Engineer: A lone tryptophan sits among leucines and charged residues on a mostly helical patch of our target, a CBS domain-containing protein from Lachnospiraceae.

The target sequence: MNILFFMTPKCDVAYVEEEDSLRNTLEKMEYHRYSSIPVLTKDGKFAGTLTEGDLLWEIKNQLKLDLREAEKIMVKDIPMCKHYEAVDINSSMESLVHRAVTQNFVPVVDDLGHFIGMVKRREIMNYLYRHADFQNFGHSDIMAFPVEDSSLTG

The starting minibinder, with two main helices: MSERERERERERERRRAILLPKAMALAKKALEAREDGGGAVSPEYEAAKQEAFRIALELIRSN

The two are predicted to dock like this:
Amino acid sequence: MNILFFMTPKCDVAYVEEEDSLRNTLEKMEYHRYSSIPVLTKDGKFAGTLTEGDLLWEIKNQLKLDLREAEKIMVKDIPMCKHYEAVDINSSMESLVHRAVTQNFVPVVDDLGHFIGMVKRREIMNYLYRHADFQNFGHSDIMAFPVEDSSLTG
Amino acid sequence: MSERERERERERERRRAILLPKAMALAKKALEAREDGGGAVSPEYEAAKQEAFRIALELIRSN
Repeated sequence: MNILFFMTPKCDVAYVEEEDSLRNTLEKMEYHRYSSIPVLTKDGKFAGTLTEGDLLWEIKNQLKLDLREAEKIMVKDIPMCKHYEAVDINSSMESLVHRAVTQNFVPVVDDLGHFIGMVKRREIMNYLYRHADFQNFGHSDIMAFPVEDSSLTG
Repeated sequence: MSERERERERERERRRAILLPKAMALAKKALEAREDGGGAVSPEYEAAKQEAFRIALELIRSN
């Protein structure tokens, strides 16, 4: 099984960089309807993931009066949950499924940590659905729900 | 700095003093609604989140 068949390549992924502003991040997540967004270094390495929860916590806990410089708040200044784990292109479907339990996408990196794409949870579920043998269990008894067509959700 | 610039700065500070606590409260409400819903997206979560983000963007853009 080749992960590249399920992967959304980097050129088709909306992401932010560590020095991008909070404003740009909020706008990008709203435009693409992402609940989480990959964070890259300037050099294109995977650096983490920002979620709607991280942004809500930042807003909730913003107590400093110096928000006059708010447009200069950078992604790297926001506490991130770094529990999104990446895989490489040689990873198994089992590895993808394992990460998809807690991650709405799985980052894909090369040997040096550069971000080359991501696999959406929806794509993993679609693969499992298409390749599951449902003939032994009847037709609609086992799994009969539509998979939502949408952006990254958390 | 001109007197007009100082007045504009004071006006921004007053507006910020009103809006920032509102955005913080809405973000707290959204986080609580998400926790109470067991991870499911609810209308309460979406409404509070959208308004918190809108106000945060307004504050950032008005600087």

Analyst: Every structure and binding verdict here comes from computation, not experiment.

Engineer: The first mutant has glutamate in place of Lys28, leucine in place of Arg34 and phenylalanine in place of Tyr45. What do the originals touch?

Analyst: On the target, Lys28 meets Lys60, Arg34 grazes Gly53, and Tyr45 rests on Leu56 while hydrogen-bonding to Glu52. Predicted binding is improved, making this the current lead. Phe45 keeps the Leu56 contact without the hydrogen bond, and Leu34 still grazes Gly53. Glu28 may relieve repulsion with target Lys60, but no substitution is tested alone.

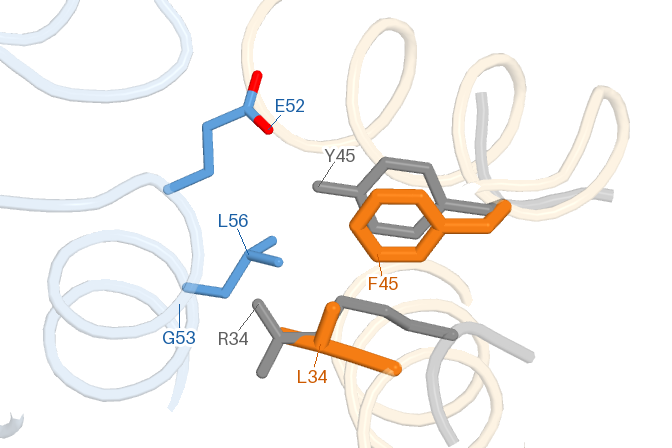
Phenylalanine in place of Tyr45 and leucine in place of Arg34, near target Glu52, Gly53 and Leu56, with old side chains gray, new ones orange and target residues blue. Here and below, any dashes link polar atoms that lie close in one sampled model; the text counts only contacts that most of the models share.

Engineer: What about isoleucine in place of Glu28, tryptophan in place of Leu57 and phenylalanine in place of Ile60?

Analyst: Glu28 meets target Lys60; on the second helix, Leu57 touches target Leu26 and Glu27, and Ile60 target Arg23, Leu67 and Ala70. Predicted binding is sharply reduced, with no reliable placement. The larger rings may not fit.

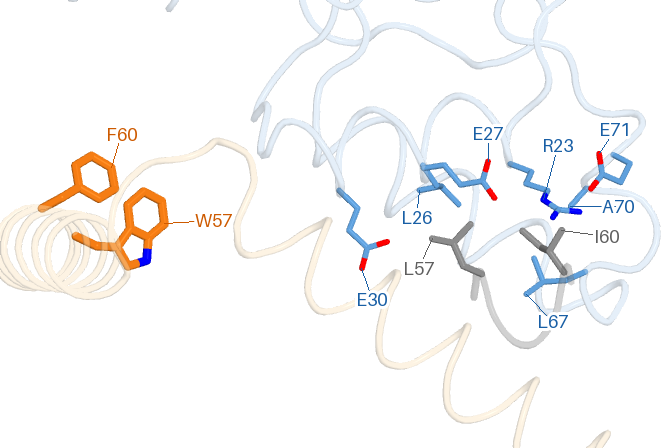
Phenylalanine in place of Ile60 and tryptophan in place of Leu57, overlaid on the lead's pose near target Arg23, Leu26 and Leu67.

Engineer: And lysine in place of both Glu28 and Gly39, with arginine in place of Lys49?

Analyst: Glu28 neighbors target Lys60, Gly39 is an unengaged loop residue, and Lys49 lies on target Leu56 and salt-bridges Glu52. Predicted binding is greatly reduced, and the pose is uncertain. Lys28 may restore repulsion, though the starting design docks with it.

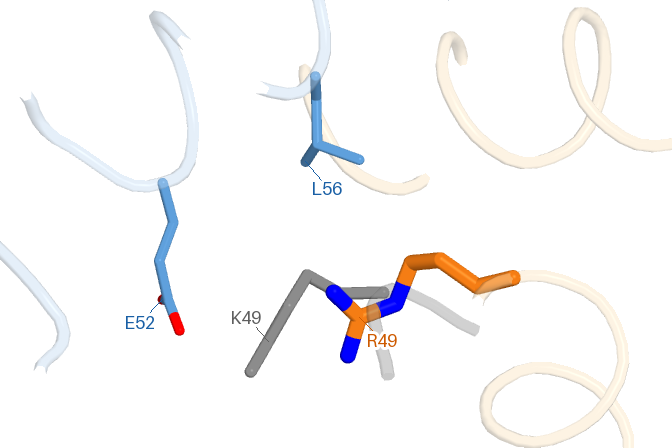
Arginine in place of Lys49, overlaid on the lead's pose beside target Glu52 and Leu56.

Engineer: Leucine in place of Phe53 and lysine in place of Leu59?

Analyst: Phe53 nestles among target Leu26, Glu52, Leu55, Leu56 and Ile59; binder Leu59 touches target Leu67. Predicted binding is much reduced, without a dependable pose. Leucine may underfill the hydrophobic center, and lysine puts charge beside a greasy side chain.

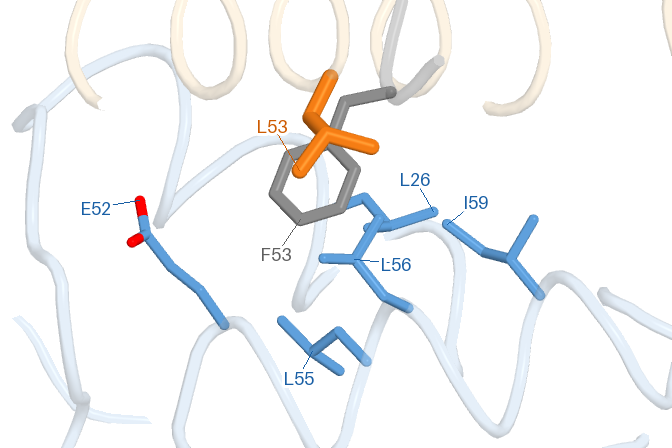
Leucine in place of Phe53, overlaid on the lead's pose among target Leu26, Leu55, Leu56 and Ile59.

Engineer: Valine in place of Ala27 and histidine in place of Leu59?

Analyst: Ala27 skims target Leu56, while Leu59 meets target Leu67. Docking becomes uncertain, and predicted binding is heavily reduced. Valine may crowd the helix, or histidine may be too polar.

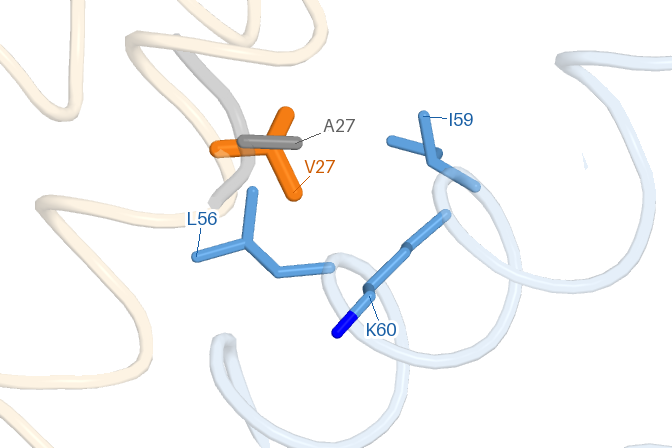
Valine in place of Ala27, near target Leu56, Ile59 and Lys60.

Engineer: What does isoleucine in place of Gly38 do?

Analyst: This loop glycine has no lasting target contact. Predicted binding is reduced. Isoleucine makes none either, while contacts shift elsewhere, including Lys49 leaving target Leu56. The loop may need glycine's flexibility.

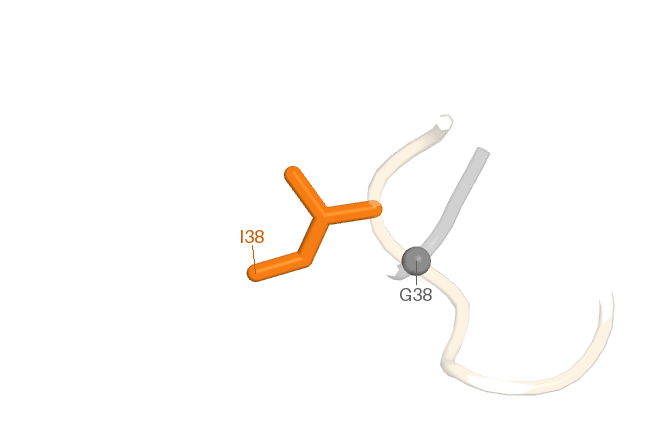
Isoleucine in place of Gly38, with no target residue close enough to draw.

Engineer: Leucine in place of Phe53, histidine in place of Leu57 and tyrosine in place of Ile60?

Analyst: These second-helix residues cover the target from Leu56 across Leu26 to Leu67. Predicted binding is steeply reduced, and no trustworthy pose emerges. Disturbing so much hydrophobic packing probably explains it, without singling out one substitution.

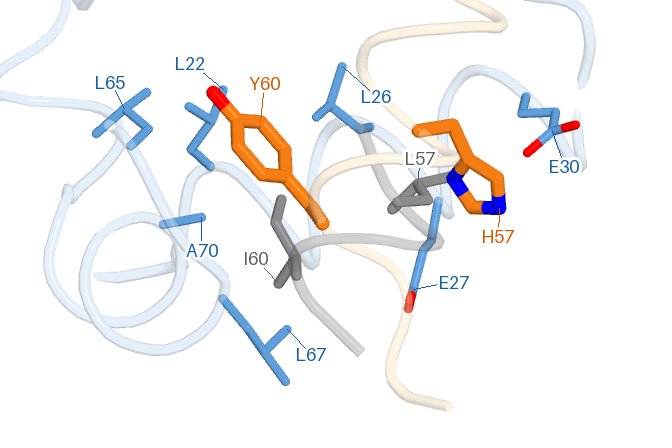
Tyrosine in place of Ile60 and histidine in place of Leu57, near target Leu26, Glu27, Leu67 and Ala70.

Engineer: Leucine in place of Phe45 and isoleucine in place of Leu57?

Analyst: Phe45 covers target Leu56, and Leu57 meets target Leu26 and Glu27. Predicted binding is greatly reduced, leaving placement unresolved. Both replacements remain hydrophobic, so shape or helix preference may matter.

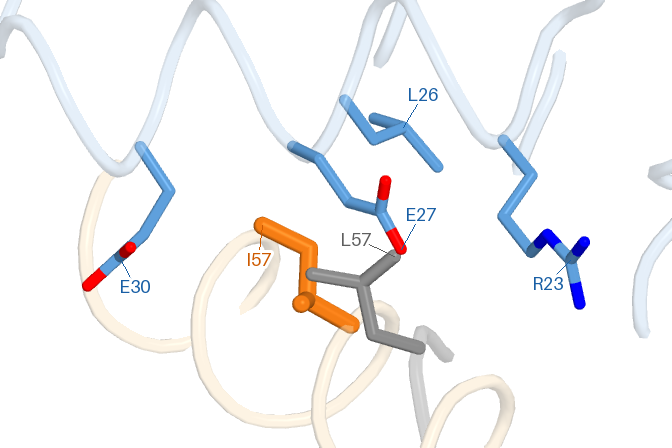
Isoleucine in place of Leu57, near target Arg23, Leu26, Glu27 and Glu30.

Engineer: Methionine in place of Glu35, leucine in place of Lys49 and glycine in place of Leu57?

Analyst: Glu35 brushes the target's Trp57, Lys49 pairs with its Glu52, and Leu57 leans on its Leu26. Predicted binding is severely reduced, with no settled pose. Leucine cannot form a salt bridge, and glycine probably leaves a gap and loosens the helix.

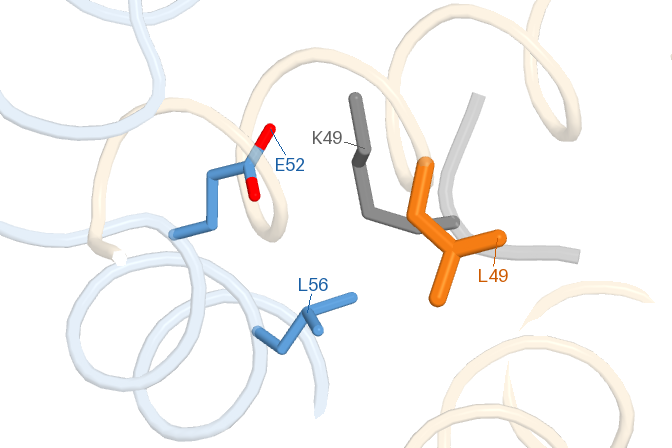
Leucine in place of Lys49, overlaid on the lead's pose beside target Glu52 and Leu56.

Engineer: How about tyrosine in place of Met24?

Analyst: Met24, on the first helix, lies against target Lys60 and Leu63. Predicted binding is improved, and this becomes the current lead. Tyrosine keeps those partners, so new contacts don't explain the gain; its flat ring may cover them better.

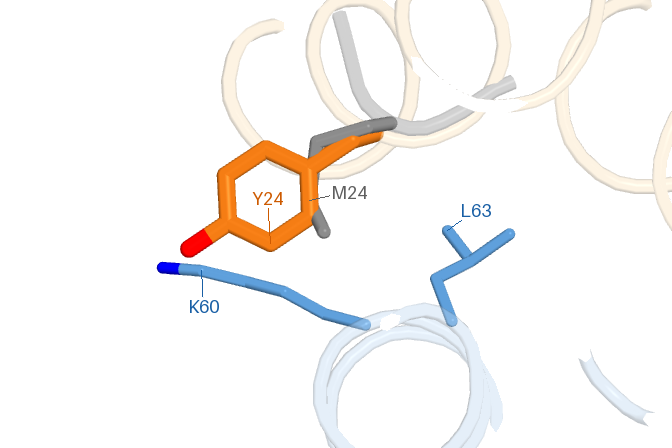
Tyrosine in place of Met24, beside target Lys60 and Leu63.

Engineer: Tryptophan in place of Ala56 and glutamate in place of Arg61?

Analyst: Ala56 touches target Ile59; Arg61 salt-bridges target Glu27 and Glu30, though near Arg23. Predicted binding is sharply reduced. Tryptophan additionally reaches target Leu22, Arg23, Leu26 and Leu63, but Glu61 loses the bridges and faces Glu27's like charge. Binder Arg16 and Leu20 also leave target Asp66. Repulsion, crowding or both may outweigh the added packing.

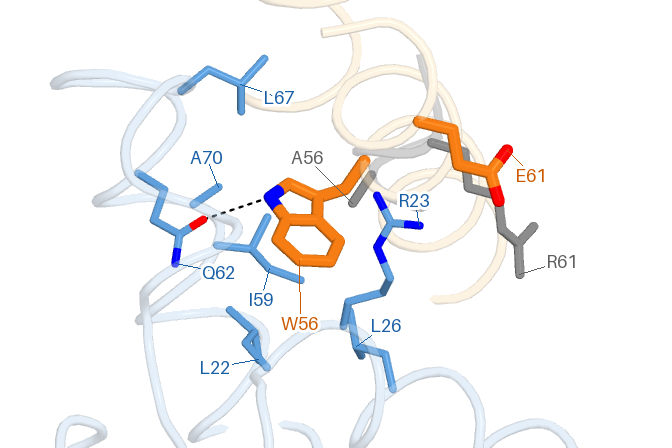
Tryptophan in place of Ala56 and glutamate in place of Arg61, near target Leu22, Arg23, Leu26 and Ile59.

Engineer: Glycine in place of Ala40?

Analyst: Ala40 sits in the loop without a consistent target partner. Predicted binding is reduced. Glycine gains no partner, and Phe53 loses touch with target Glu52. A looser loop might shift the second helix.

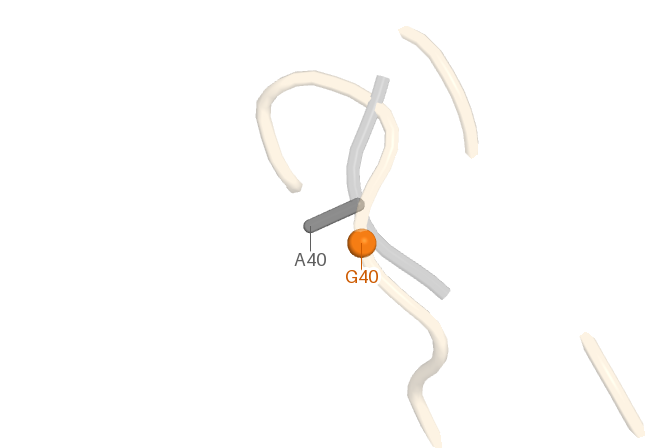
Glycine in place of Ala40, with no target residue within drawing range.

Engineer: Tyrosine in place of Glu28, asparagine in place of Leu57 and valine in place of Ile60?

Analyst: In the current lead, Glu28 salt-bridges target Lys60, Leu57 meets target Leu26 and Glu30, and Ile60 touches target Arg23, Leu67 and Ala70. Predicted binding is far reduced, and the pose is doubtful. Losing a charge pair and hydrophobic surface together is a plausible cause.

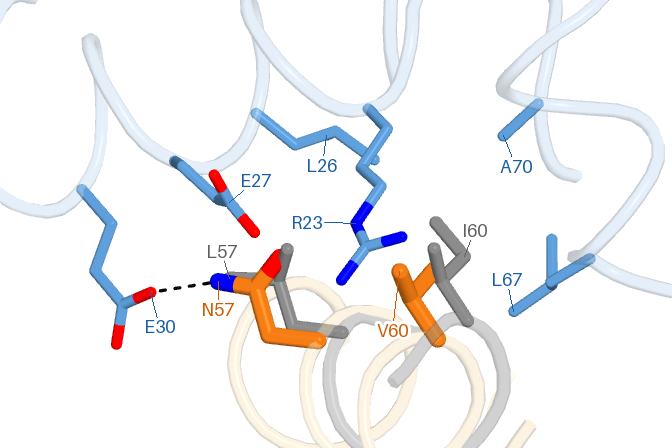
Valine in place of Ile60 and asparagine in place of Leu57, near target Arg23, Leu26, Glu30 and Leu67.

Engineer: Leucine in place of Ala23 and alanine in place of Asp36?

Analyst: Ala23 touches target Leu63; Asp36 has no steady partner. Predicted binding is improved, so the current lead takes both substitutions. Leu23 reaches target Ile59 as well as Leu63, plausibly filling hydrophobic space. Ala36 makes no lasting contact but could help by favoring the helix.

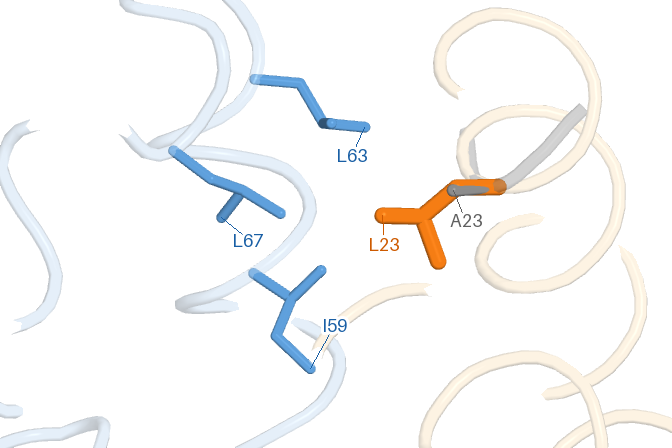
Leucine in place of Ala23, near target Ile59, Leu63 and Leu67.

Engineer: Proline in place of Ala27 and threonine in place of Leu57?

Analyst: Ala27 grazes target Leu56, and Leu57 rests against target Leu26, Glu27 and Glu30. Predicted binding is drastically reduced, with no credible docking. Proline probably disrupts the first helix, and threonine offers less hydrophobic surface.

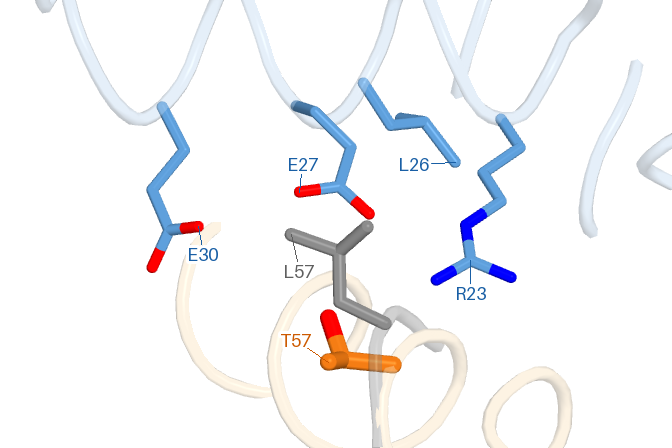
Threonine in place of Leu57, overlaid on the lead's pose near target Leu26, Glu27 and Glu30.

Engineer: Isoleucine in place of Leu20 and glutamine in place of Leu31?

Analyst: Leu20 contacts target Asp66, and Leu31 lies against target Leu56 and Trp57. Predicted binding is greatly reduced, and placement is unreliable. Polar glutamine may suit that greasy pair poorly, though isoleucine could contribute.

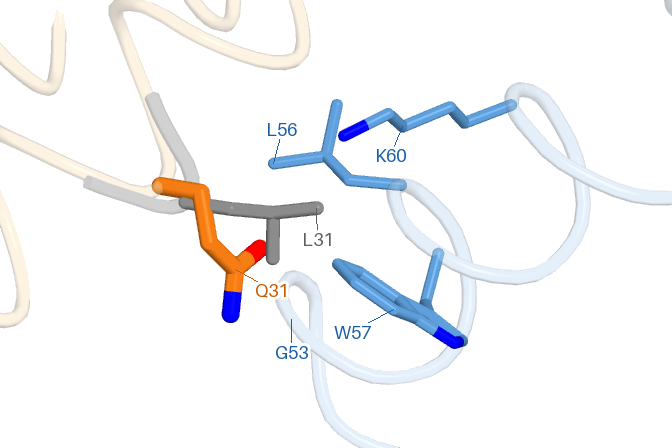
Glutamine in place of Leu31, near target Gly53, Leu56, Trp57 and Lys60.

Engineer: Which design comes out best?

Analyst: The one carrying Leu23, Tyr24, Glu28, Leu34, Ala36 and Phe45. Its modelled interface is confident, and predicted binding is greatly improved over the start.

Its sequence: MSERERERERERERRRAILLPKLYALAEKALEALEAGGGAVSPEFEAAKQEAFRIALELIRSN

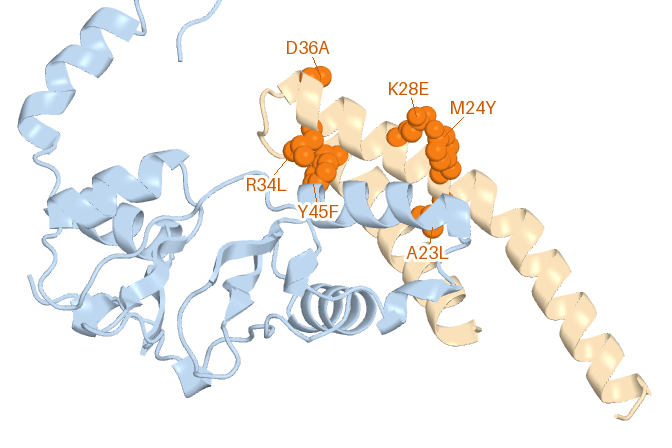
The final complex, with the target pale blue, the binder pale orange and side chains that differ from the start as orange spheres.

Engineer: What does this target want from a binder?

Analyst: The predictions favor a hydrophobic center: binder Phe53 among target Leu26, Leu55, Leu56 and Ile59, flanked by Leu57, Leu59 and Ile60. Binder Leu31 and Phe45 cover target Leu56, while leucine at binder position 23 and tyrosine at 24 cover target Leu63. Around the rim they favor complementary charges: binder Glu13 with target Arg68, Glu28 with Lys60, Lys49 with Glu52, and Arg61 with Glu27 and Glu30.

They disfavor reshaping that center or making it polar, breaking the charge pairs, and replacing small Ala27 or Ala56, although those substitutions all come in combinations, leaving individual blame uncertain. Even away from the target, they favor keeping the loop's Gly38 and Ala40.